# Side-chain requirements of a nanobody directed at an archaeal EVE domain protein

The target was an EVE domain-containing protein from Archaea, and the 142-residue chain studied may represent one domain of it. The site comprised a set of strands, their neighbouring loops and an adjacent helical surface rich in acidic residues. The binder was a 114-residue nanobody (VHH). All complexes were modelled, and the binding outcomes drawn from them are predictions rather than measurements.

Target sequence: MSEDQNYGYILRLSTEDWRDQVYELKKYYSGVMRGWKRETPILLAMKTDAGDSFIGYGVVGKVEHLWELPPEEEAYCRENNWKCALTFKALNRFERPYPIKESLLAEDPRKGSFLHAARLTEDQVDAILDAAEEYQEKTENP

Starting nanobody: QVQLQESGGGLVQAGGSLRLSCAASGSSSTPAVMGWYRQAPGKQREFVAISFRKYEFYAGSVKGRFTISRDNAKNTVYLQMNSLEPEDTAVYYCNVDARYGEYWGQGTQVTVSA

Structure prediction before any mutation:
Amino acid sequence: MSEDQNYGYILRLSTEDWRDQVYELKKYYSGVMRGWKRETPILLAMKTDAGDSFIGYGVVGKVEHLWELPPEEEAYCRENNWKCALTFKALNRFERPYPIKESLLAEDPRKGSFLHAARLTEDQVDAILDAAEEYQEKTENP
Amino acid sequence: QVQLQESGGGLVQAGGSLRLSCAASGSSSTPAVMGWYRQAPGKQREFVAISFRKYEFYAGSVKGRFTISRDNAKNTVYLQMNSLEPEDTAVYYCNVDARYGEYWGQGTQVTVSA
């Protein structure tokens, strides 16, 4: 059983500008150290008009520690107390944000910021993503 | 070492279709991430599509026209390209992103004539 090798994680986006930057540059700066590695699935969450929601997902392609970053980028991370940069191999964005309260995490005691960098099993990732896709199919495109 | 062999490129008229294949050899396990990038003359290499387990990711410019698929028994990834446009003309590169490294194929030319 390889439960520790196939985890996914939730990463929160605090503002729309940050969200847009992440989707444009495919890069997320993390203040939390986990076992970040290639092929790690990430569920992206933020506050939306529909409440706290999953807005998309991706897969990590590259992890850079501060000493691996260009000097300007390293300084930026130090100013914000970030520890590393995650570059996504690819990102998907949902057209309809999927409220966390409608997911298998609805009863989870972790809320808001406590969900940031929360670890998910492979089965939890799959279940959330399957439900998010079903949620897209239940409504007319906005 | 992982070696990648692409095939299926060629010359096609606009509106036509091609199917690219890429077989990965030299690995004892199935790569989790396999996909396609392309590079047109004078442009940067750009993302086209990747397959990650049962999940698929596409560039906006190809979504709805291209379909990625894979055969894990053969360690092979496919790109079905439909409704081809002259702007799809490029060298298409197979890419495998494994835990310990990234691997690229040699590229296969796709040329779409008006």
């Amino acid at each position: 059983m390889s439960e520790d090798q196939n985890y996914g994680y939730i990463l929160r986006l605090s503002t729309e500008d940050w969200r847009d930057q992440v989707y444009e540059l495919k890069k997320y700066y993390s203040g939390v150290m986990r076992g970040w590695k290639r092929e790690t699935p990430i569920l992206l969450a933020m506050k939306t008009d529909a409440g706290d929601s999953f807005i998309g997902y991706g897969v990590v392609g590259k992890v850079e520690h501060l000493w691996e970053l260009p000097p300007e980028e390293e300084a930026y991370c130090r100013e914000n107390n970030w520890k590393c940069a995650l570059t996504f191999k690819a990102l998907n964005r949902f057209e309809r944000p999927y409220p966390i309260k409608e997911s298998l995490l609805a009863e989870d005691p972790r809320k808001g910021s406590f969900l940031h960098a929360a670890r998910l099993t492979e089965d939890q990732v799959d279940a959330i993503l399957d439900a998010a896709e079903e949620y897209q199919e239940k409504t007319e495109n906005p | 070492q992982v070696q990648l062999q692409e095939s299926g490129g060629g010359l096609v008229q606009a509106g036509g279709s091609l199917r690219l294949s890429c077989a990965a050899s030299g690995s004892s396990s199935t790569p989790a991430v396999m996909g396609w990038y392309r590079q047109a003359p004078g442009k940067q290499r750009e993302f086209v599509a990747i397959s990650f387990r049962k999940y698929e990711f596409y560039a906006g410019s190809v979504k709805g026209r291209f379909t990625i698929s894979r055969d894990n028994a053969k360690n092979t990834v496919y790109l079905q390209m439909n409704s081809l446009e002259p702007e799809d003309t490029a060298v298409y590169y197979c890419n495998v992103d494994a835990r310990y490294g990234e691997y690229w194929g040699q590229g296969t030319q796709v040329t779409v004539s008006a």

Residues are numbered sequentially along each chain, not by an antibody scheme. In the starting model, the binder's CDR2 spanned the target's strands and its helical residues Glu122, Asp126, Leu129 and Asp130. CDR1, CDR3 and part of the framework gathered around the target's Lys89, with CDR3 also approaching the loop bearing Lys37 and Arg38. At each step, a script introduced replacements into the best design so far, termed the template, and the variant was compared with it.

## 1. F57L/D97N

The predicted effect of F57L/D97N was much weaker binding, and the template was retained. The binder's Phe57, in CDR2, had rested against target Tyr57, Gly58, Ala90, Leu91 and Asn92, while Asp97, in CDR3, had formed salt bridges with target Arg38 and Lys89. Leucine lacks the flat face of an aromatic ring, and asparagine lacks the charge of aspartate. Either loss could have mattered, but the variant could not be docked reliably enough to show new contacts.

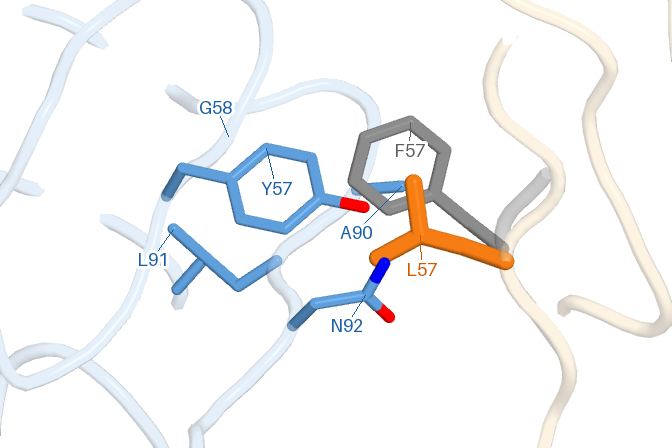
F57L laid onto the template's pose beside target Tyr57, Gly58, Ala90, Leu91 and Asn92, with the old side chain gray, the new one orange and target residues blue. Each close-up shows one of several predicted models, with close polar atoms joined by dashes; the discussion ignores those that don't recur across predictions.

## 2. R53Q/F57V

Introduced into the binder, R53Q/F57V gave a severely compromised predicted affinity and was discarded. Arg53, in CDR2, had paired with the target's Glu122 and Asp126, an ionic interaction that neutral glutamine cannot reproduce. Valine at binder position 57 would cover much less of the strand surface than phenylalanine. No dependable arrangement of the complex emerged, and the two effects could not be separated.

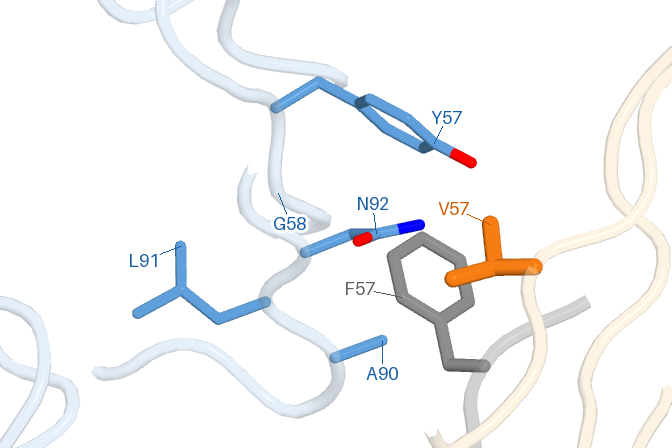
F57V with target Tyr57, Gly58, Ala90, Leu91 and Asn92.

## 3. Y55W/F57S

The Y55W/F57S variant was judged a worse binder than the template in the model, and was not kept. Tyr55, in CDR2, had lain against target Tyr57, Asp126 and Leu129 and hydrogen-bonded to Asp126. Tryptophan left Asp126 and reached target Asn92, Phe94 and Glu133, while the small, polar Ser57 made no persistent contact.

The whole binder shifted. Its Arg53 and Lys54 found new partners in target Asp130 and Glu133, but its Phe52 left target Pro41 and Val59, and its Ile50 left target Lys89. The Phe57 ring may therefore have helped to hold CDR2 in register.

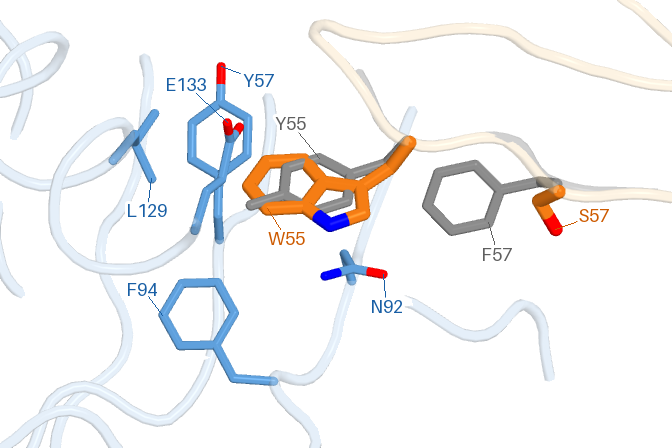
Y55W/F57S, with the old binder laid onto the new pose, near target Tyr57, Asn92, Phe94, Leu129 and Glu133.

## 4. F52A/E56G

F52A/E56G was expected to weaken binding greatly, so the template stood. The binder's Phe52, in CDR2, had covered target Glu39, Pro41 and Val59, a partly nonpolar patch that alanine is too short to fill. Glu56 had hydrogen-bonded to target Asn92 through the backbone. Glycine could in principle keep that bond, although it would make the loop more flexible. These explanations remained inferences, since the variant had no well-defined placement.

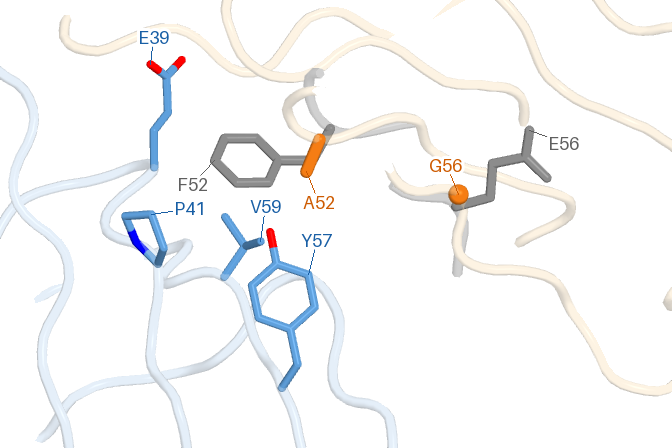
F52A/E56G with target Glu39, Pro41, Tyr57 and Val59.

## 5. Y55W/R99E

With Y55W/R99E, computed affinity was compromised, and neither replacement was carried forward. This time the binder's Trp55 preserved the hydrogen bond to target Asp126 and added contact with target Pro41 and Val125. In CDR3, Arg99 had sat close to the like-charged target Lys37. Glutamate removed that repulsion but formed no salt bridge, merely grazing the target's acidic Glu39, and the binder's Ala32 lost contact with that same residue. One unfavourable charge pairing may have been exchanged for another, though the contacts did not establish which replacement was responsible.

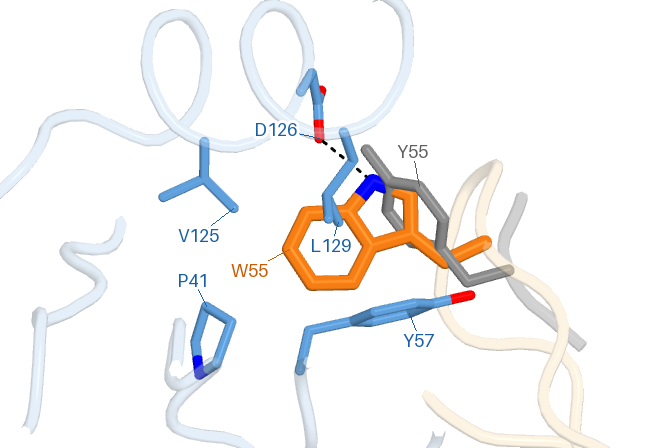
Y55W with target Pro41, Tyr57, Val125, Asp126 and Leu129.

## 6. E56Q/F57Y/R99Y

Set against the template, E56Q/F57Y/R99Y was predicted to bind far worse and was dropped. The model did not settle on a credible complex. Glutamine should have been able to maintain the backbone bond to target Asn92, and Tyr99 removed a positive charge near target Lys37. Tyrosine at binder position 57 retained the ring but added a hydroxyl, which may have been difficult to accommodate against the target's strands. Every variant altering Phe57 had so far fared badly, although always with other replacements present.

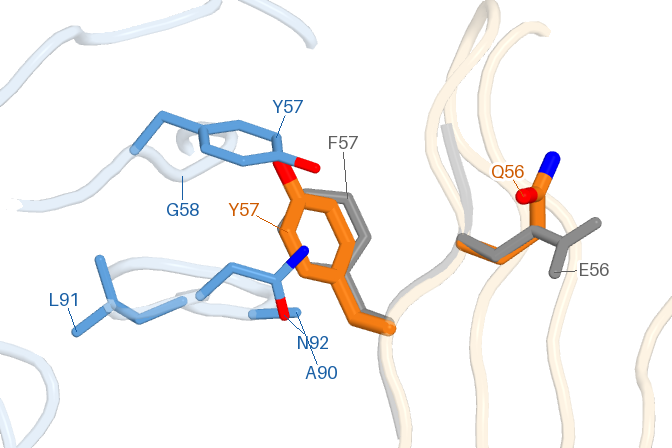
F57Y/E56Q laid onto the template's pose beside target Tyr57, Gly58, Ala90, Leu91 and Asn92.

## 7. F52L/Y55R

The modelled effect of F52L/Y55R was weaker binding, leaving the template unchanged. The binder's Leu52 touched only target Pro41, giving up Glu39 and Val59. Arg55 lay against target Asp126 and Leu129 and formed a salt bridge with Asp130, but its neighbours Arg53 and Lys54 lost their bridges to Asp126 and Asp130, respectively. Small gains elsewhere, including contact between binder Ile50 and target Val59, evidently did not compensate. The smaller side chain at position 52 may have let CDR2 settle differently.

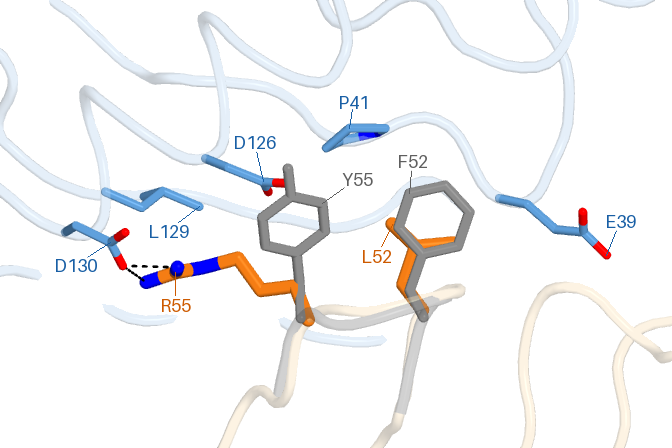
Y55R/F52L, with the old binder laid onto the new pose, near target Glu39, Pro41, Asp126, Leu129 and Asp130.

## 8. F52Y/K54H/E102T

Once F52Y/K54H/E102T was introduced, predicted affinity fell sharply, and the variant was set aside. In the template, Lys54 of CDR2 paired with target Asp130, and Glu102 of CDR3 with target Lys89. Histidine is mostly uncharged at neutral pH and threonine is neutral, so both salt bridges were probably forfeited. Tyr52 would also have brought a hydroxyl towards target Pro41 and Val59. Without a trustworthy model of the complex, the loss could not be apportioned.

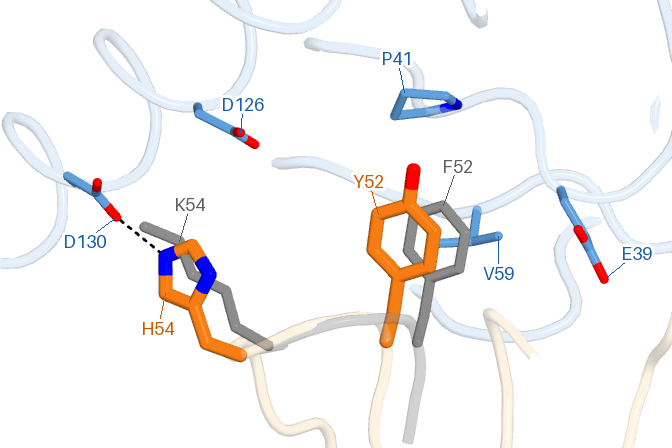
F52Y/K54H with target Glu39, Pro41, Val59, Asp126 and Asp130.

## 9. R53V/A98D

In comparison with the template, the modelled binding of R53V/A98D was judged worse, and it was not adopted. Valine at binder position 53 made no lasting contact, abandoning the salt bridges to target Glu122 and Asp126. In CDR3, Ala98 had only brushed target Arg38 and Glu39, whereas Asp98 formed a backbone hydrogen bond to Arg38. That gain appeared insufficient to offset the loss of a long, positive side chain facing the acidic helix.

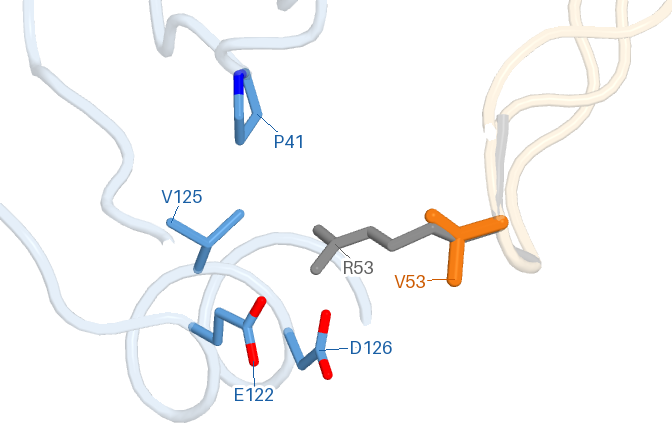
R53V with target Pro41, Glu122, Val125 and Asp126.

## 10. V33I/Y55R

V33I/Y55R was predicted to make binding stronger, and this variant became the template. Val33, in CDR1, had touched only target Lys89, while the larger isoleucine also reached Glu39 and Val59. The binder's Arg55 kept tyrosine's packing against target Tyr57 and Leu129, hydrogen-bonded to the Asp126 backbone, and formed salt bridges with Asp126, Asp130 and Glu133.

Arginine suits such a surface because its aliphatic stem can cover nonpolar residues while its charged tip engages carboxylates. The same replacement had accompanied a predicted loss in step 7, suggesting that it depended on an intact Phe52, on Ile33, or on both.

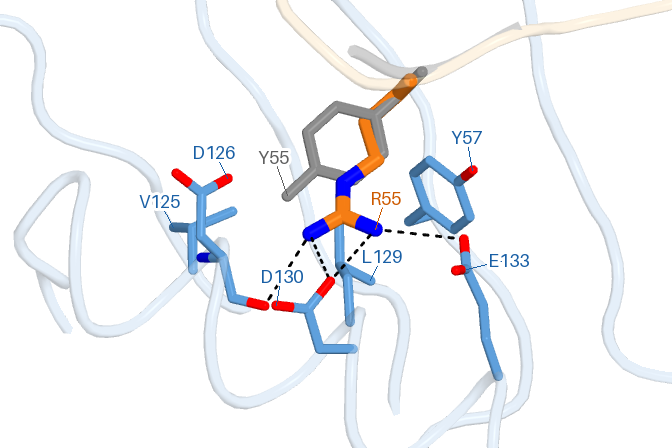
Y55R with target Tyr57, Val125, Asp126, Leu129, Asp130 and Glu133.

## 11. E56T/A98S/G101D

Added to the new template, E56T/A98S/G101D gave an improved computed affinity, and all three replacements were carried forward. The binder's Thr56 kept the backbone hydrogen bond to target Asn92. Ser98 kept a backbone bond to target Arg38 that Ala98 had acquired in the current template, and Asp101, in CDR3, only skimmed Arg38, as glycine had. These unchanged contacts did not explain the gain. Removing a negative charge from CDR2, near the acidic helix, may have contributed.

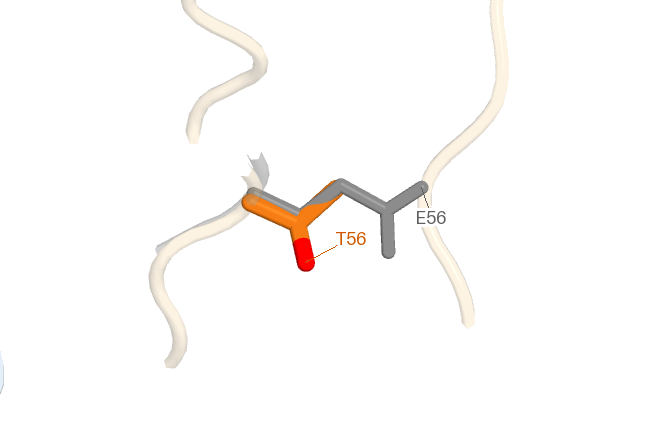
E56T, with no target residue close enough to be drawn.

## 12. R99H/D101E

The R99H/D101E variant was judged about equivalent to the template in predicted binding, and was not taken up. The binder's His99 still lay against target Lys37, now without the like-charge pairing. It retained arginine's backbone hydrogen bond to target Glu39 but lost the one to Arg38, so the changes may have cancelled. Glu101 remained as peripheral to target Arg38 as aspartate had been.

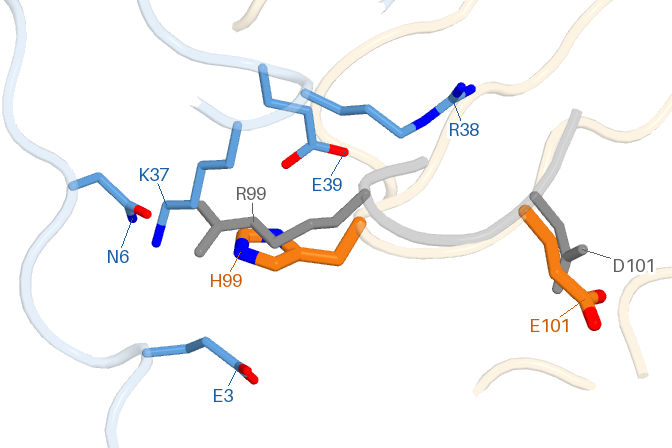
R99H/D101E with target Glu3, Asn6, Lys37, Arg38 and Glu39.

## 13. S29Y/R55H/S98V

The expected effect of S29Y/R55H/S98V was binding neither clearly stronger nor weaker, so the template remained. Position 29, in CDR1, had no stable contact as serine or tyrosine. The binder's His55 preserved packing on target Tyr57 and Leu129 and hydrogen-bonded to Asp126, but lacked arginine's salt bridges. Val98 gave up the backbone bond to target Arg38 and lightly touched Glu39.

CDR3 contacts also changed: Tyr100 met target Lys37, Arg99 no longer set its charge beside that lysine, and Asp97 approached the like-charged target Glu39. Gains and losses may have roughly balanced.

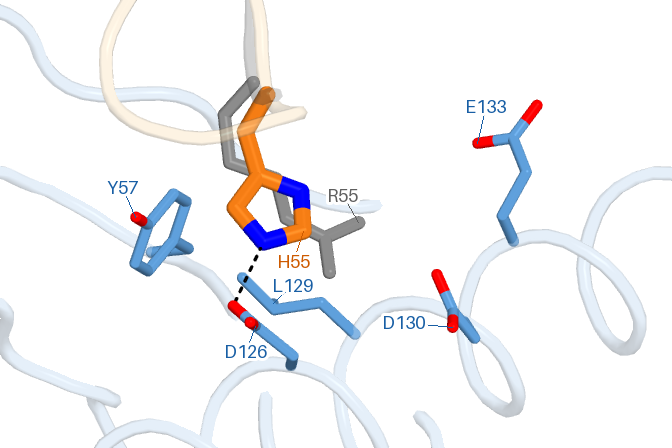
R55H with target Tyr57, Asp126, Leu129, Asp130 and Glu133.

## 14. T30I/S98V

T30I/S98V gave an improved affinity in the model and supplied the next template. Position 30, in CDR1, made no sustained target contact before or after. The binder's Val98 again barely reached target Glu39, and the CDR3 changes of step 13 recurred, with Tyr100 settling against target Lys37 and Arg99 withdrawing from it.

Valine may thus have acted indirectly, by reshaping the loop. Arg55 was retained here, which could explain the difference from step 13, although a contribution from Ile30 could not be excluded.

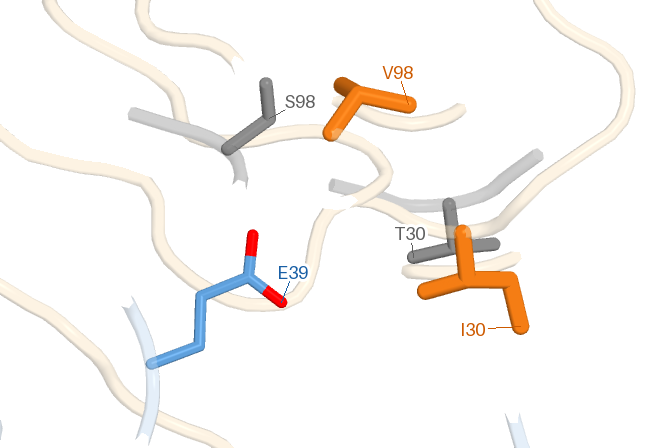
S98V/T30I with target Glu39.

## 15. A32Q/D97P

Evaluated against the template, A32Q/D97P was predicted to bind far worse and was rejected. Ala32, in CDR1, had fitted against target Glu39, where glutamine may have been too bulky. Proline at binder position 97 removed the carboxylate that bridged target Arg38 and Lys89, and would also constrain the CDR3 backbone. The variant yielded no reliable bound position in which to examine either possibility.

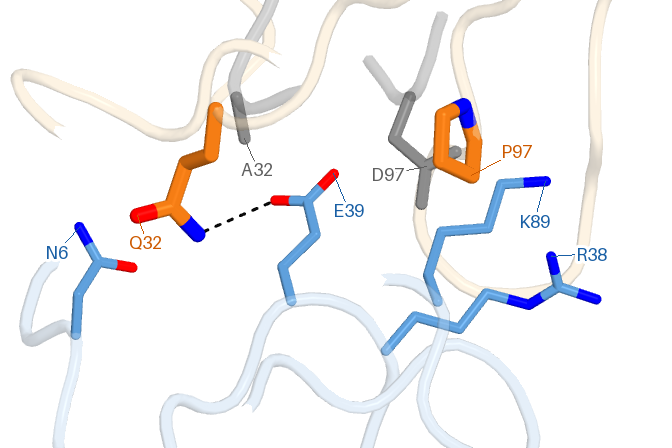
D97P/A32Q with target Asn6, Arg38, Glu39 and Lys89.

## The resulting design and the requirements of the site

The best design was that of step 14, which differed from the start by T30I/V33I/Y55R/E56T/A98V/G101D. Its interface was modelled with confidence, and its predicted binding was far better than that of the starting nanobody.

Final nanobody: QVQLQESGGGLVQAGGSLRLSCAASGSSSIPAIMGWYRQAPGKQREFVAISFRKRTFYAGSVKGRFTISRDNAKNTVYLQMNSLEPEDTAVYYCNVDVRYDEYWGQGTQVTVSA

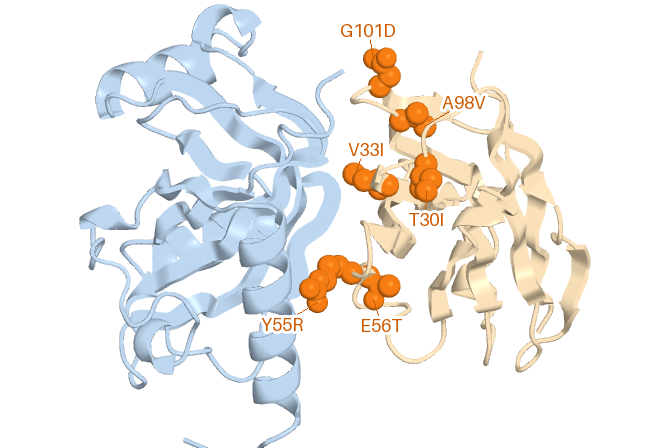
The final complex, with the target pale blue, the binder pale orange and the side chains that differ from the start shown as orange spheres.

Because replacements were always combined, the preferences at individual positions remained inferences. On the target's strands, the predictions favoured phenylalanine at binder positions 52 and 57, the former covering target Pro41 and Val59 and the latter the surface around target Gly58 and Ala90. Binder Ile33 extended this packing between target Glu39, Val59 and Lys89.

Around that core, the predictions favoured complementary charge. The binder's Arg53, Lys54 and Arg55 faced the target's Glu122, Asp126, Asp130 and Glu133, while the binder's Asp97 and Glu102 paired with target Arg38 and Lys89. Binder position 56 bonded through its backbone and accepted threonine, and valine at 98 accompanied a CDR3 arrangement that laid Tyr100 against target Lys37 and Glu39. Positions 99 and 101 tolerated some variation.

The changes to avoid, according to these models, were shrinking either phenylalanine or giving it a hydroxyl, and removing the charge at binder position 53, 54, 97 or 102. Tryptophan at 55 and glutamine at 32 likewise appeared only in variants predicted to bind less well.